The target was the maltose/galactoside acetyltransferase domain-containing protein from Parabacteroides: MKEINNYQRFLSGEYCNYLDAEVLEMIVKTQKCLSVLNDITTTEKERKEILSKMLGSIGIHSSIGYNFTCQCGKHIFIGEKTIINNNCTMMDENHIHIGDRVRLLAKKHKNTRPYIECKKGVNLIND
The starting binder was a nanobody, numbered here sequentially along the chain: EVQLVESGGGLVQAGGSLRLSCVASGINISDDTLAWYRQPPGNERDWVATIIEDLPAYADSVKGRFTVSRDNAKNTLYLQMNSLEPEDTATYYCWDRTARIWGQGTLVTVSS

Modelled complex:
Amino acid sequence: MKEINNYQRFLSGEYCNYLDAEVLEMIVKTQKCLSVLNDITTTEKERKEILSKMLGSIGIHSSIGYNFTCQCGKHIFIGEKTIINNNCTMMDENHIHIGDRVRLLAKKHKNTRPYIECKKGVNLIND
Amino acid sequence: EVQLVESGGGLVQAGGSLRLSCVASGINISDDTLAWYRQPPGNERDWVATIIEDLPAYADSVKGRFTVSRDNAKNTLYLQMNSLEPEDTATYYCWDRTARIWGQGTLVTVSS
Repeated sequence: MKEINNYQRFLSGEYCNYLDAEVLEMIVKTQKCLSVLNDITTTEKERKEILSKMLGSIGIHSSIGYNFTCQCGKHIFIGEKTIINNNCTMMDENHIHIGDRVRLLAKKHKNTRPYIECKKGVNLIND
Repeated sequence: EVQLVESGGGLVQAGGSLRLSCVASGINISDDTLAWYRQPPGNERDWVATIIEDLPAYADSVKGRFTVSRDNAKNTLYLQMNSLEPEDTATYYCWDRTARIWGQGTLVTVSS
């Protein structure tokens, strides 16, 4: 009960969603990758490589627009010829699967941005 | 007072190897995102490699031949260049993306 109580105090705060040092290290590394990805000075060659290293997978001829963010990166799997528009947020605490030839476009609404949240597996498949 | 100093460049024959070093002074680079760029004669500066913590990324033209690494105890970034080709001839620059600081460059010339 002592160890559970310490964990329960840690878990009860919104800020303390991460229990494992390994998970926290992954999230910090991903934030550094996103910083490079979204830097205006970063070339498309570098962006493509950073995406392939940060994500679980990304197929050929796929692209992710600017101002992209995610939590883990490694839980995101994208097929080929898929276009993710600017300002997309993928909360990949669980796996997110986006298939081939998918077009994720942001609707222009006041105070809204494209958002995919996955607490369980999400599959977006396009023929 | 803050500076990055590259060294290890020189003249080498095709197929040879060189190891470039970039030593930081006035800052600690151990948590920084670091990169190598190169500028061939008469051309624009071009991205070569980036290291994010322990994660390296490489331009297609150098994959399998170049290795980026760092030694935090020595406050130093490295670029090991193997199987050098004449098109690798360039001035190589160290870039600390986090601190926004360039080194002065070191010239690598690869002769046939």

The site on the target is a helical surface with a loop at its edge. The helices supply positive charge (Lys29, Lys32, Lys45, Lys53), negative charge (Glu46, Glu49) and small greasy patches around Cys33, Val36 and Ile50; the loop adds Asp39, Thr41 and Thr42. All the complexes here are computer models, and every outcome below is a prediction drawn from them, not a measurement.

In the starting model, binder CDR2 did much of the work. Its Thr50 hydrogen-bonded to target Glu46, Ile52 sat against Lys32, Cys33 and Val36, Glu53 and Asp54 paired with Lys32 and Lys29, and Leu55 lay on Lys53. From CDR3, Arg97 reached Asp39 and Glu46, while Arg100 paired with Asp39. Each step below was compared with the best design so far, the parent.

Step 1 combined p.Asp31Asn in CDR1 with p.Ile52Phe in CDR2. The pair ranked far worse, so the parent stayed. Asp31 had used its backbone to hydrogen-bond target Lys32, and Ile52 had covered Lys32, Cys33 and Val36. The variant could not be placed reliably, so its contacts are unknown. Phe may have been too bulky for that patch, but the two changes were not separated.

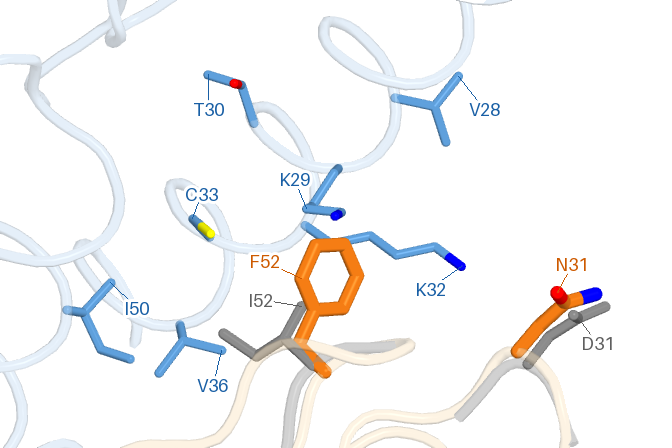
p.Asp31Asn and p.Ile52Phe laid onto the earlier pose, with the old side chains gray, the new ones orange and target residues including Lys32, Cys33 and Val36 blue. In every panel, a dashed line is a polar contact in that particular model; a bond that most other predictions lack is treated as absent in the text.

Step 2 was p.Thr50Ile, in CDR2. It was far inferior by the score and was dropped. Thr50 had hydrogen-bonded to target Glu46. Ile has no polar side-chain group to offer that acid, which probably contributed, though the model gave no dependable placement to check.

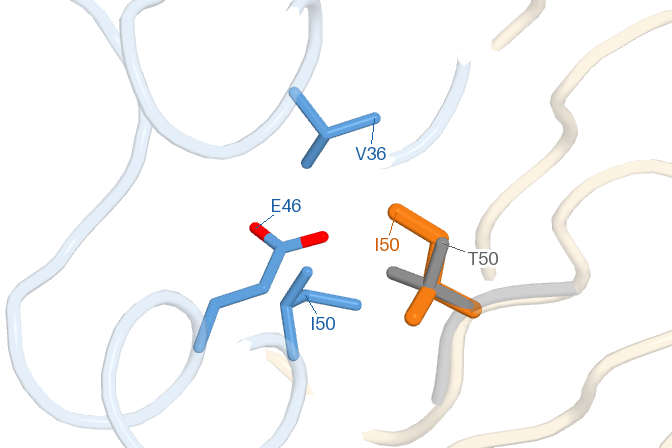
p.Thr50Ile laid onto the earlier pose, near target Val36, Glu46 and Ile50.

Step 3 was p.Pro56Leu, near the end of CDR2. This single mutation was predicted to be highly damaging, and the parent was kept. Pro56 had made only marginal contact with target Lys53, so the contacts do not explain so large a drop.

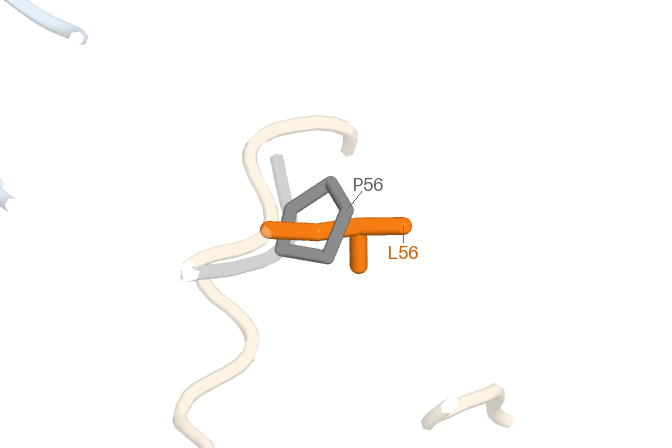
p.Pro56Leu laid onto the earlier pose, with no target residue close enough to be drawn.

Step 4 paired p.Thr33Leu in CDR1 with p.Arg100Tyr in CDR3. Together they were predicted to bind much more weakly, and neither was carried forward. Thr33 had only grazed target Val36, whereas Arg100 had formed a salt bridge with Asp39. Tyr carries no positive charge to replace it, a plausible part of the loss, but the pair leaves the blame open.

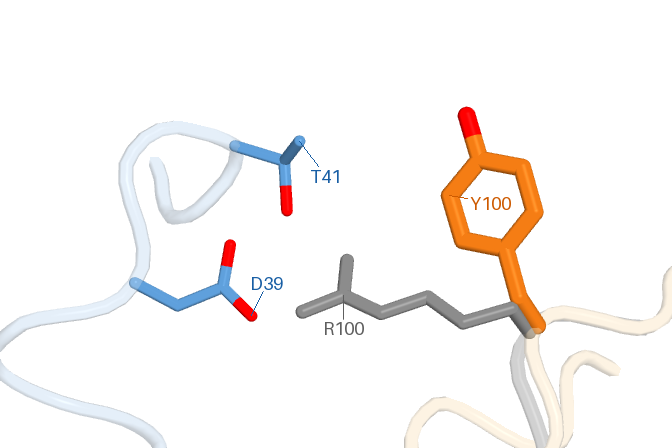
p.Arg100Tyr laid onto the earlier pose, near target Asp39 and Thr41.

Step 5 brought p.Ile52Leu and p.Asp54Thr together in CDR2. The result ranked far worse than the parent, which remained in place. Ile52 had rested on target Lys32, Cys33 and Val36; Asp54 had paired with Lys29. Thr is uncharged and cannot keep that salt bridge, so this may have hurt, but the share due to Leu cannot be told.

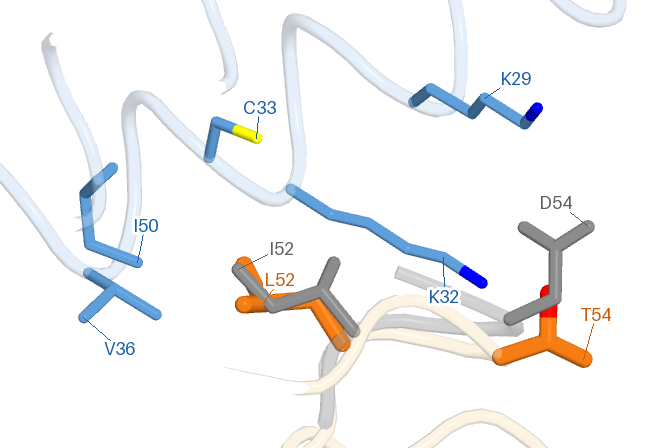
p.Ile52Leu and p.Asp54Thr, near target Lys29, Lys32, Cys33, Val36 and Ile50.

Step 6 joined p.Thr33Ile in CDR1 with p.Ala57Val in CDR2. This pair ranked better, and both mutations passed into the new parent. Thr33 had hardly reached target Val36; Ile33 covered Lys32 and Val36. Ala57 had been only loosely near Glu49, Ile50 and Lys53, and Val57 settled against all three. The larger nonpolar side chains probably filled space better, although this step alone does not say which mattered more.

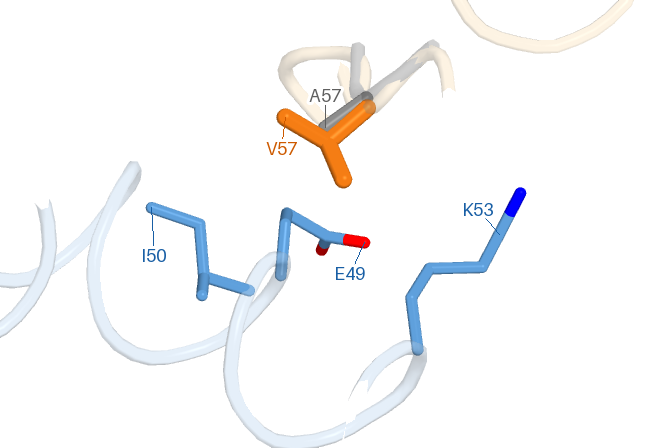
p.Ala57Val, near target Glu49, Ile50 and Lys53.

Step 7 put p.Leu55Gly in CDR2 alongside p.Arg97Ile in CDR3. By the score it was far inferior, and the parent was unchanged. Leu55 had covered target Lys53. Arg97 had touched Val36, formed salt bridges with Asp39 and Glu46, and hydrogen-bonded to Thr42. Ile cannot replace that positive charge, a likely problem between two acids, but Gly also removed a whole side chain.

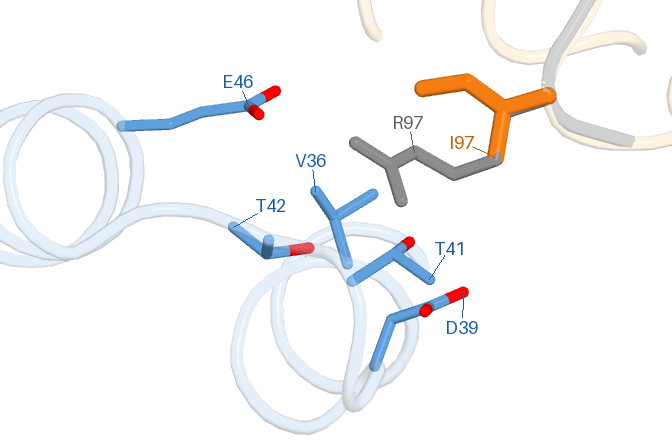
p.Arg97Ile laid onto the earlier pose, near target Val36, Asp39, Thr41, Thr42 and Glu46.

Step 8 tested p.Asp54His with p.Val57Gln, both in CDR2. The pair was predicted to be severely damaging, and the parent stood. Asp54 had held target Lys29 through a salt bridge, while Val57 had lain on Glu49, Ile50 and Lys53. His lacks the negative charge that suits a lysine, so losing that pairing is one reasonable inference; the effect of Gln was not isolated.

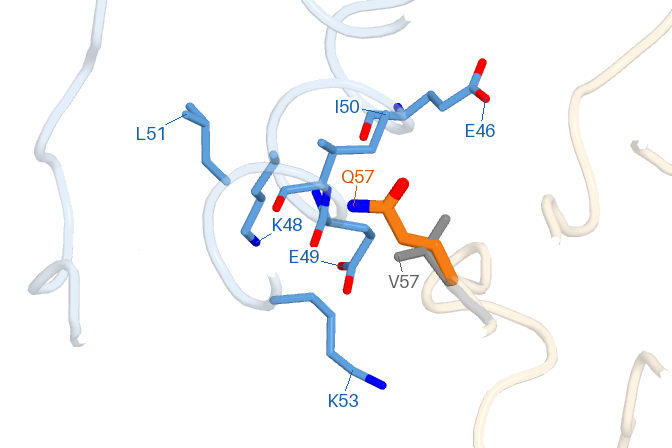
p.Val57Gln laid onto the earlier pose, near target Glu49, Ile50 and Lys53.

Step 9 changed two neighboring CDR2 acids, through p.Glu53Arg and p.Asp54Glu. Predicted binding was much weaker, and the parent was retained. Glu53 had both covered and paired with target Lys32; Asp54 had paired with Lys29. Arg would set positive charge against a lysine-rich surface, which probably counted against it. Glu keeps the charge of Asp but is longer, and its own effect is unknown.

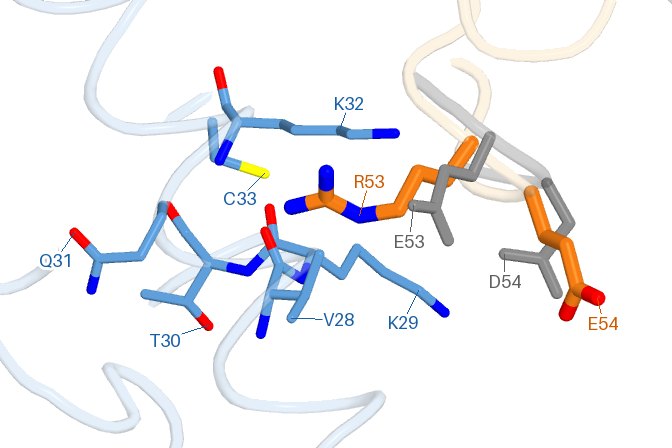
p.Glu53Arg and p.Asp54Glu laid onto the earlier pose, near target Lys29 and Lys32.

Step 10 combined p.Leu55Ile in CDR2 with p.Arg97Leu in CDR3. It ranked far worse, leaving the parent as it was. Leu55 had sat on target Lys53, and Arg97 had bridged Asp39 and Glu46 while also meeting Val36 and Thr42. Leu is uncharged, so the lost salt bridges are the likelier suspect, without proof from this pair.

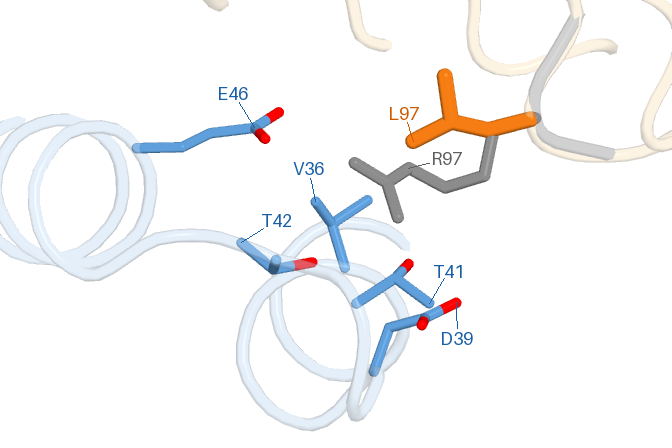
p.Arg97Leu laid onto the earlier pose, near target Val36, Asp39, Thr41, Thr42 and Glu46.

Step 11 was p.Ile33Thr, returning that CDR1 position to its original residue. It ranked worse, so Ile33 stayed. Thr33 still touched target Val36 but lost Lys32. Ile52 picked up Val36 and Ile50, and Arg97 gained a hydrogen bond to Thr41, yet these did not make up the difference. Since nothing else changed, Ile33 can be credited with a benefit of its own beside Val57, probably through its greater nonpolar surface.

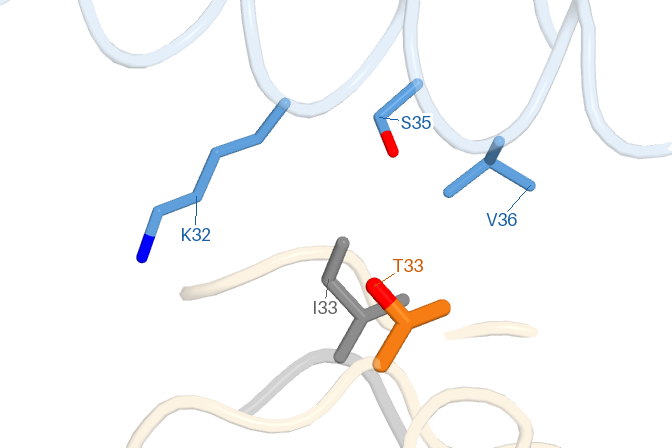
p.Ile33Thr, near target Lys32, Ser35 and Val36.

Step 12 was p.Ile52Ala, in the middle of CDR2. The mutation was far inferior by the score, and the parent was kept. Ile52 had covered target Lys32 and Cys33. Ala is much smaller and would probably leave that patch poorly filled; no trustworthy placement was available to confirm it.

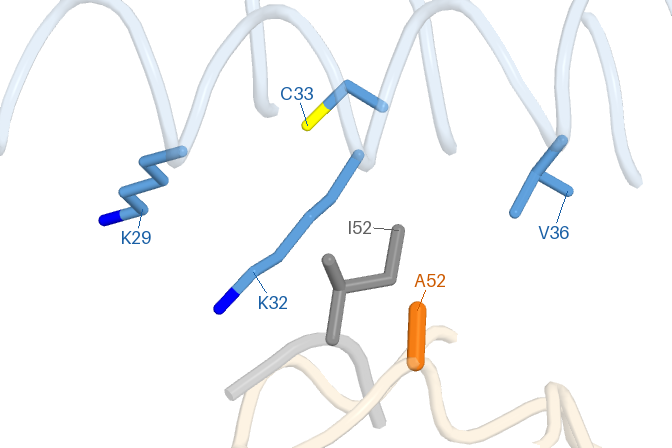
p.Ile52Ala, near target Lys29, Lys32, Cys33 and Val36.

Step 13 was p.Arg97Gly, in CDR3. On its own it was predicted to be severely damaging, and it was not adopted. Arg97 had made salt bridges with target Asp39 and Glu46, a hydrogen bond to Thr42 and contact with Val36. Gly has no side chain to do any of this, which likely accounts for much of the drop.

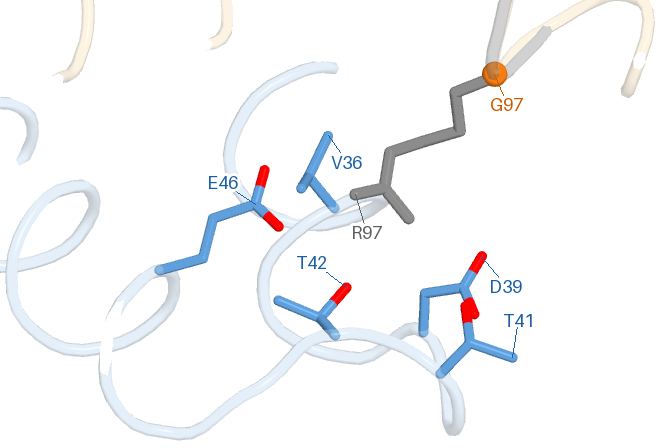
p.Arg97Gly laid onto the earlier pose, near target Val36, Asp39, Thr41, Thr42 and Glu46.

Step 14 paired p.Ile33Leu in CDR1 with p.Glu53Gly in CDR2. The variant ranked worse, and the parent held. Leu33 kept target Val36 but lost Lys32, while Gly53 made no lasting contact where Glu53 had paired with Lys32. The salt bridges from Asp54 to Lys29 and from Arg97 to Asp39 also vanished. Ile52 gained Val36 and Ile50, and Leu55 gained Lys29. Lost charge pairing probably outweighed those gains, but the two mutations cannot be ranked against each other.

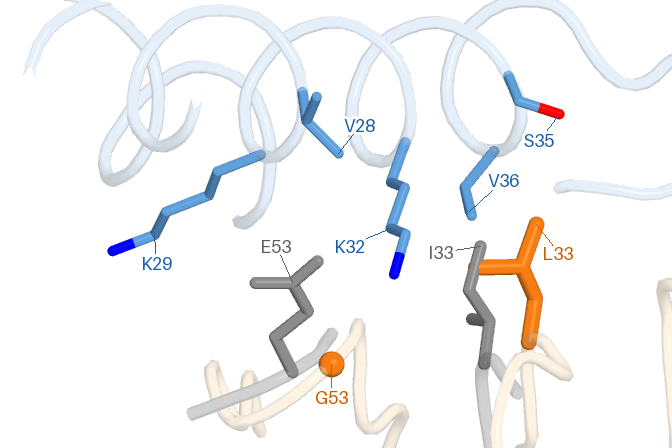
p.Ile33Leu and p.Glu53Gly, near target Lys29, Lys32, Ser35 and Val36.

Step 15 was p.Leu55Met, in CDR2. It ranked better and became part of the new parent. Leu55 had touched only target Lys53; Met55 reached Lys29, Cys33 and Lys53. Ile52 also gained Ile50 and Glu53 gained Lys29, while the framework lost two contacts with Lys45, a salt bridge from Asp46 and packing from Trp47. Met's long, flexible nonpolar chain probably suits this mixed surface.

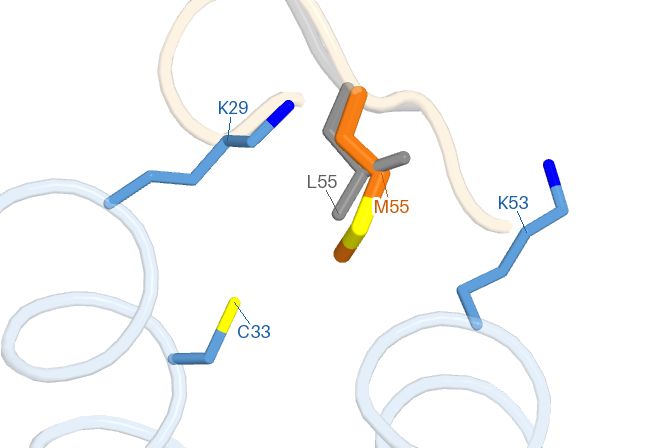
p.Leu55Met, near target Lys29, Cys33 and Lys53.

Step 16 combined p.Pro56Thr in CDR2 with p.Arg100Lys in CDR3. The pair was predicted to bind more tightly, and both were carried forward. Position 56 kept its backbone hydrogen bond to target Lys53. Lys100, however, lost the salt bridge that Arg100 had made with Asp39. Met55 gained Ile50 as Ile52 let go of it. These contacts do not clearly explain the improvement, nor which mutation brought it.

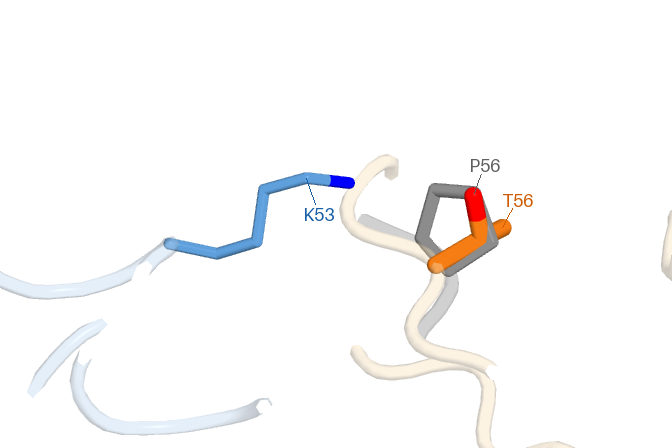
p.Pro56Thr, near target Lys53.

Step 17 placed two tryptophans, p.Ile33Trp in CDR1 and p.Met55Trp in CDR2. It ranked far worse, and the parent survived. Trp33 met target Ser35 and Val36 but not Lys32, while Trp55 touched Lys29, Cys33, Lys53 and Met54 but lost Ile50. Around them, Asp31 lost its backbone hydrogen bond to Lys32, Trp47 its hydrogen bond to Glu46, and Ile52 its contact with Lys32. Two bulky rings may have disturbed the surrounding fit, though either could be chiefly responsible.

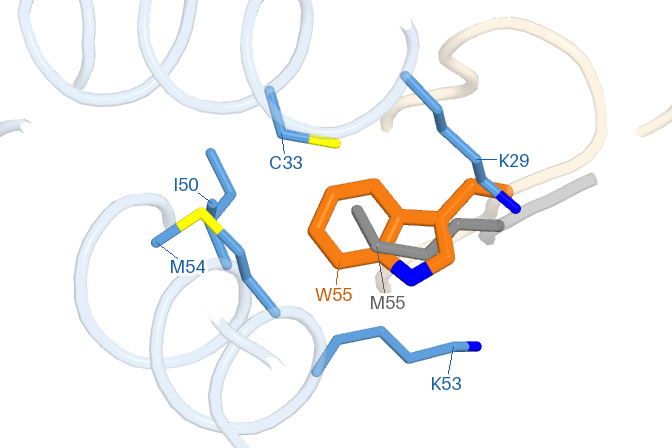
p.Met55Trp, near target Lys29, Cys33, Ile50, Lys53 and Met54.

Step 18 joined p.Val57Asn and p.Tyr58Gly at the end of CDR2. Predicted binding was far weaker, so neither was accepted. Val57 had lain against target Glu49, Ile50 and Lys53, and Tyr58 had made slight contact with Glu49. Asn is more polar and Gly has no side chain, so lost nonpolar cover is a fair guess, with the shares unresolved.

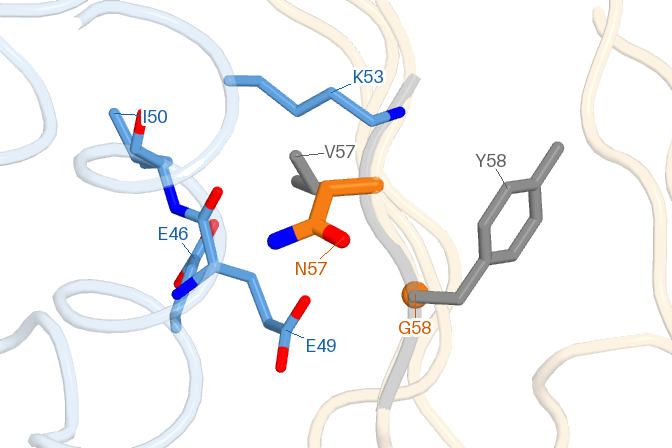
p.Val57Asn and p.Tyr58Gly laid onto the earlier pose, near target Glu46, Glu49, Ile50 and Lys53.

The best design was therefore the parent from step 16, carrying p.Thr33Ile, p.Leu55Met, p.Pro56Thr, p.Ala57Val and p.Arg100Lys. It ranked far better than the start: EVQLVESGGGLVQAGGSLRLSCVASGINISDDILAWYRQPPGNERDWVATIIEDMTVYADSVKGRFTVSRDNAKNTLYLQMNSLEPEDTATYYCWDRTAKIWGQGTLVTVSS

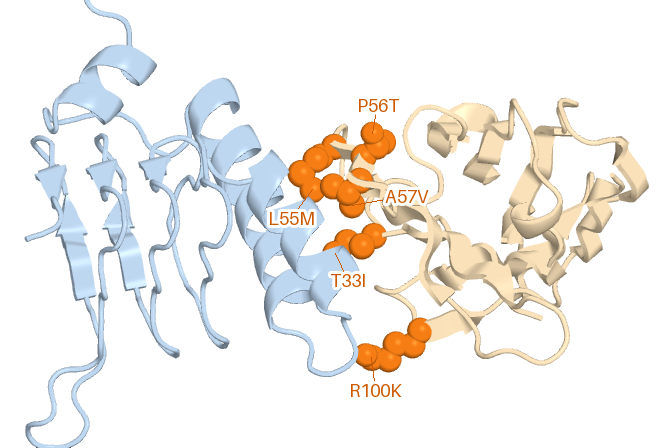
The whole final complex, with the target pale blue, the binder pale orange and the side chains that differ from the start shown as orange spheres.

Taken together, the predictions favor a binder that matches this target's charges and covers the nonpolar patches between them. Arg97 is the key CDR3 position: it needs positive charge for target Asp39 and Glu46, and Gly alone was badly damaging. In CDR2, Thr50 should stay polar for Glu46, and Ile52 should stay a mid-sized nonpolar residue, since Ala alone failed and Phe and Leu failed in pairs. Acids at 53 and 54 suit Lys32 and Lys29, though every replacement there was tested alongside another mutation.

Position 33 favors Ile over Thr, with Leu and Trp doing poorly only in combinations. Position 55 favors Met over Leu; Gly, Ile and Trp there also came in failing pairs. Val57 looks useful against Glu49, Ile50 and Lys53, but its gain was never separated from that of Ile33, and the polar Gln and Asn failed in company. At 56, avoid Leu; Thr was acceptable together with Lys100, whose lost contact with Asp39 suggests that this salt bridge is less essential than those of Arg97.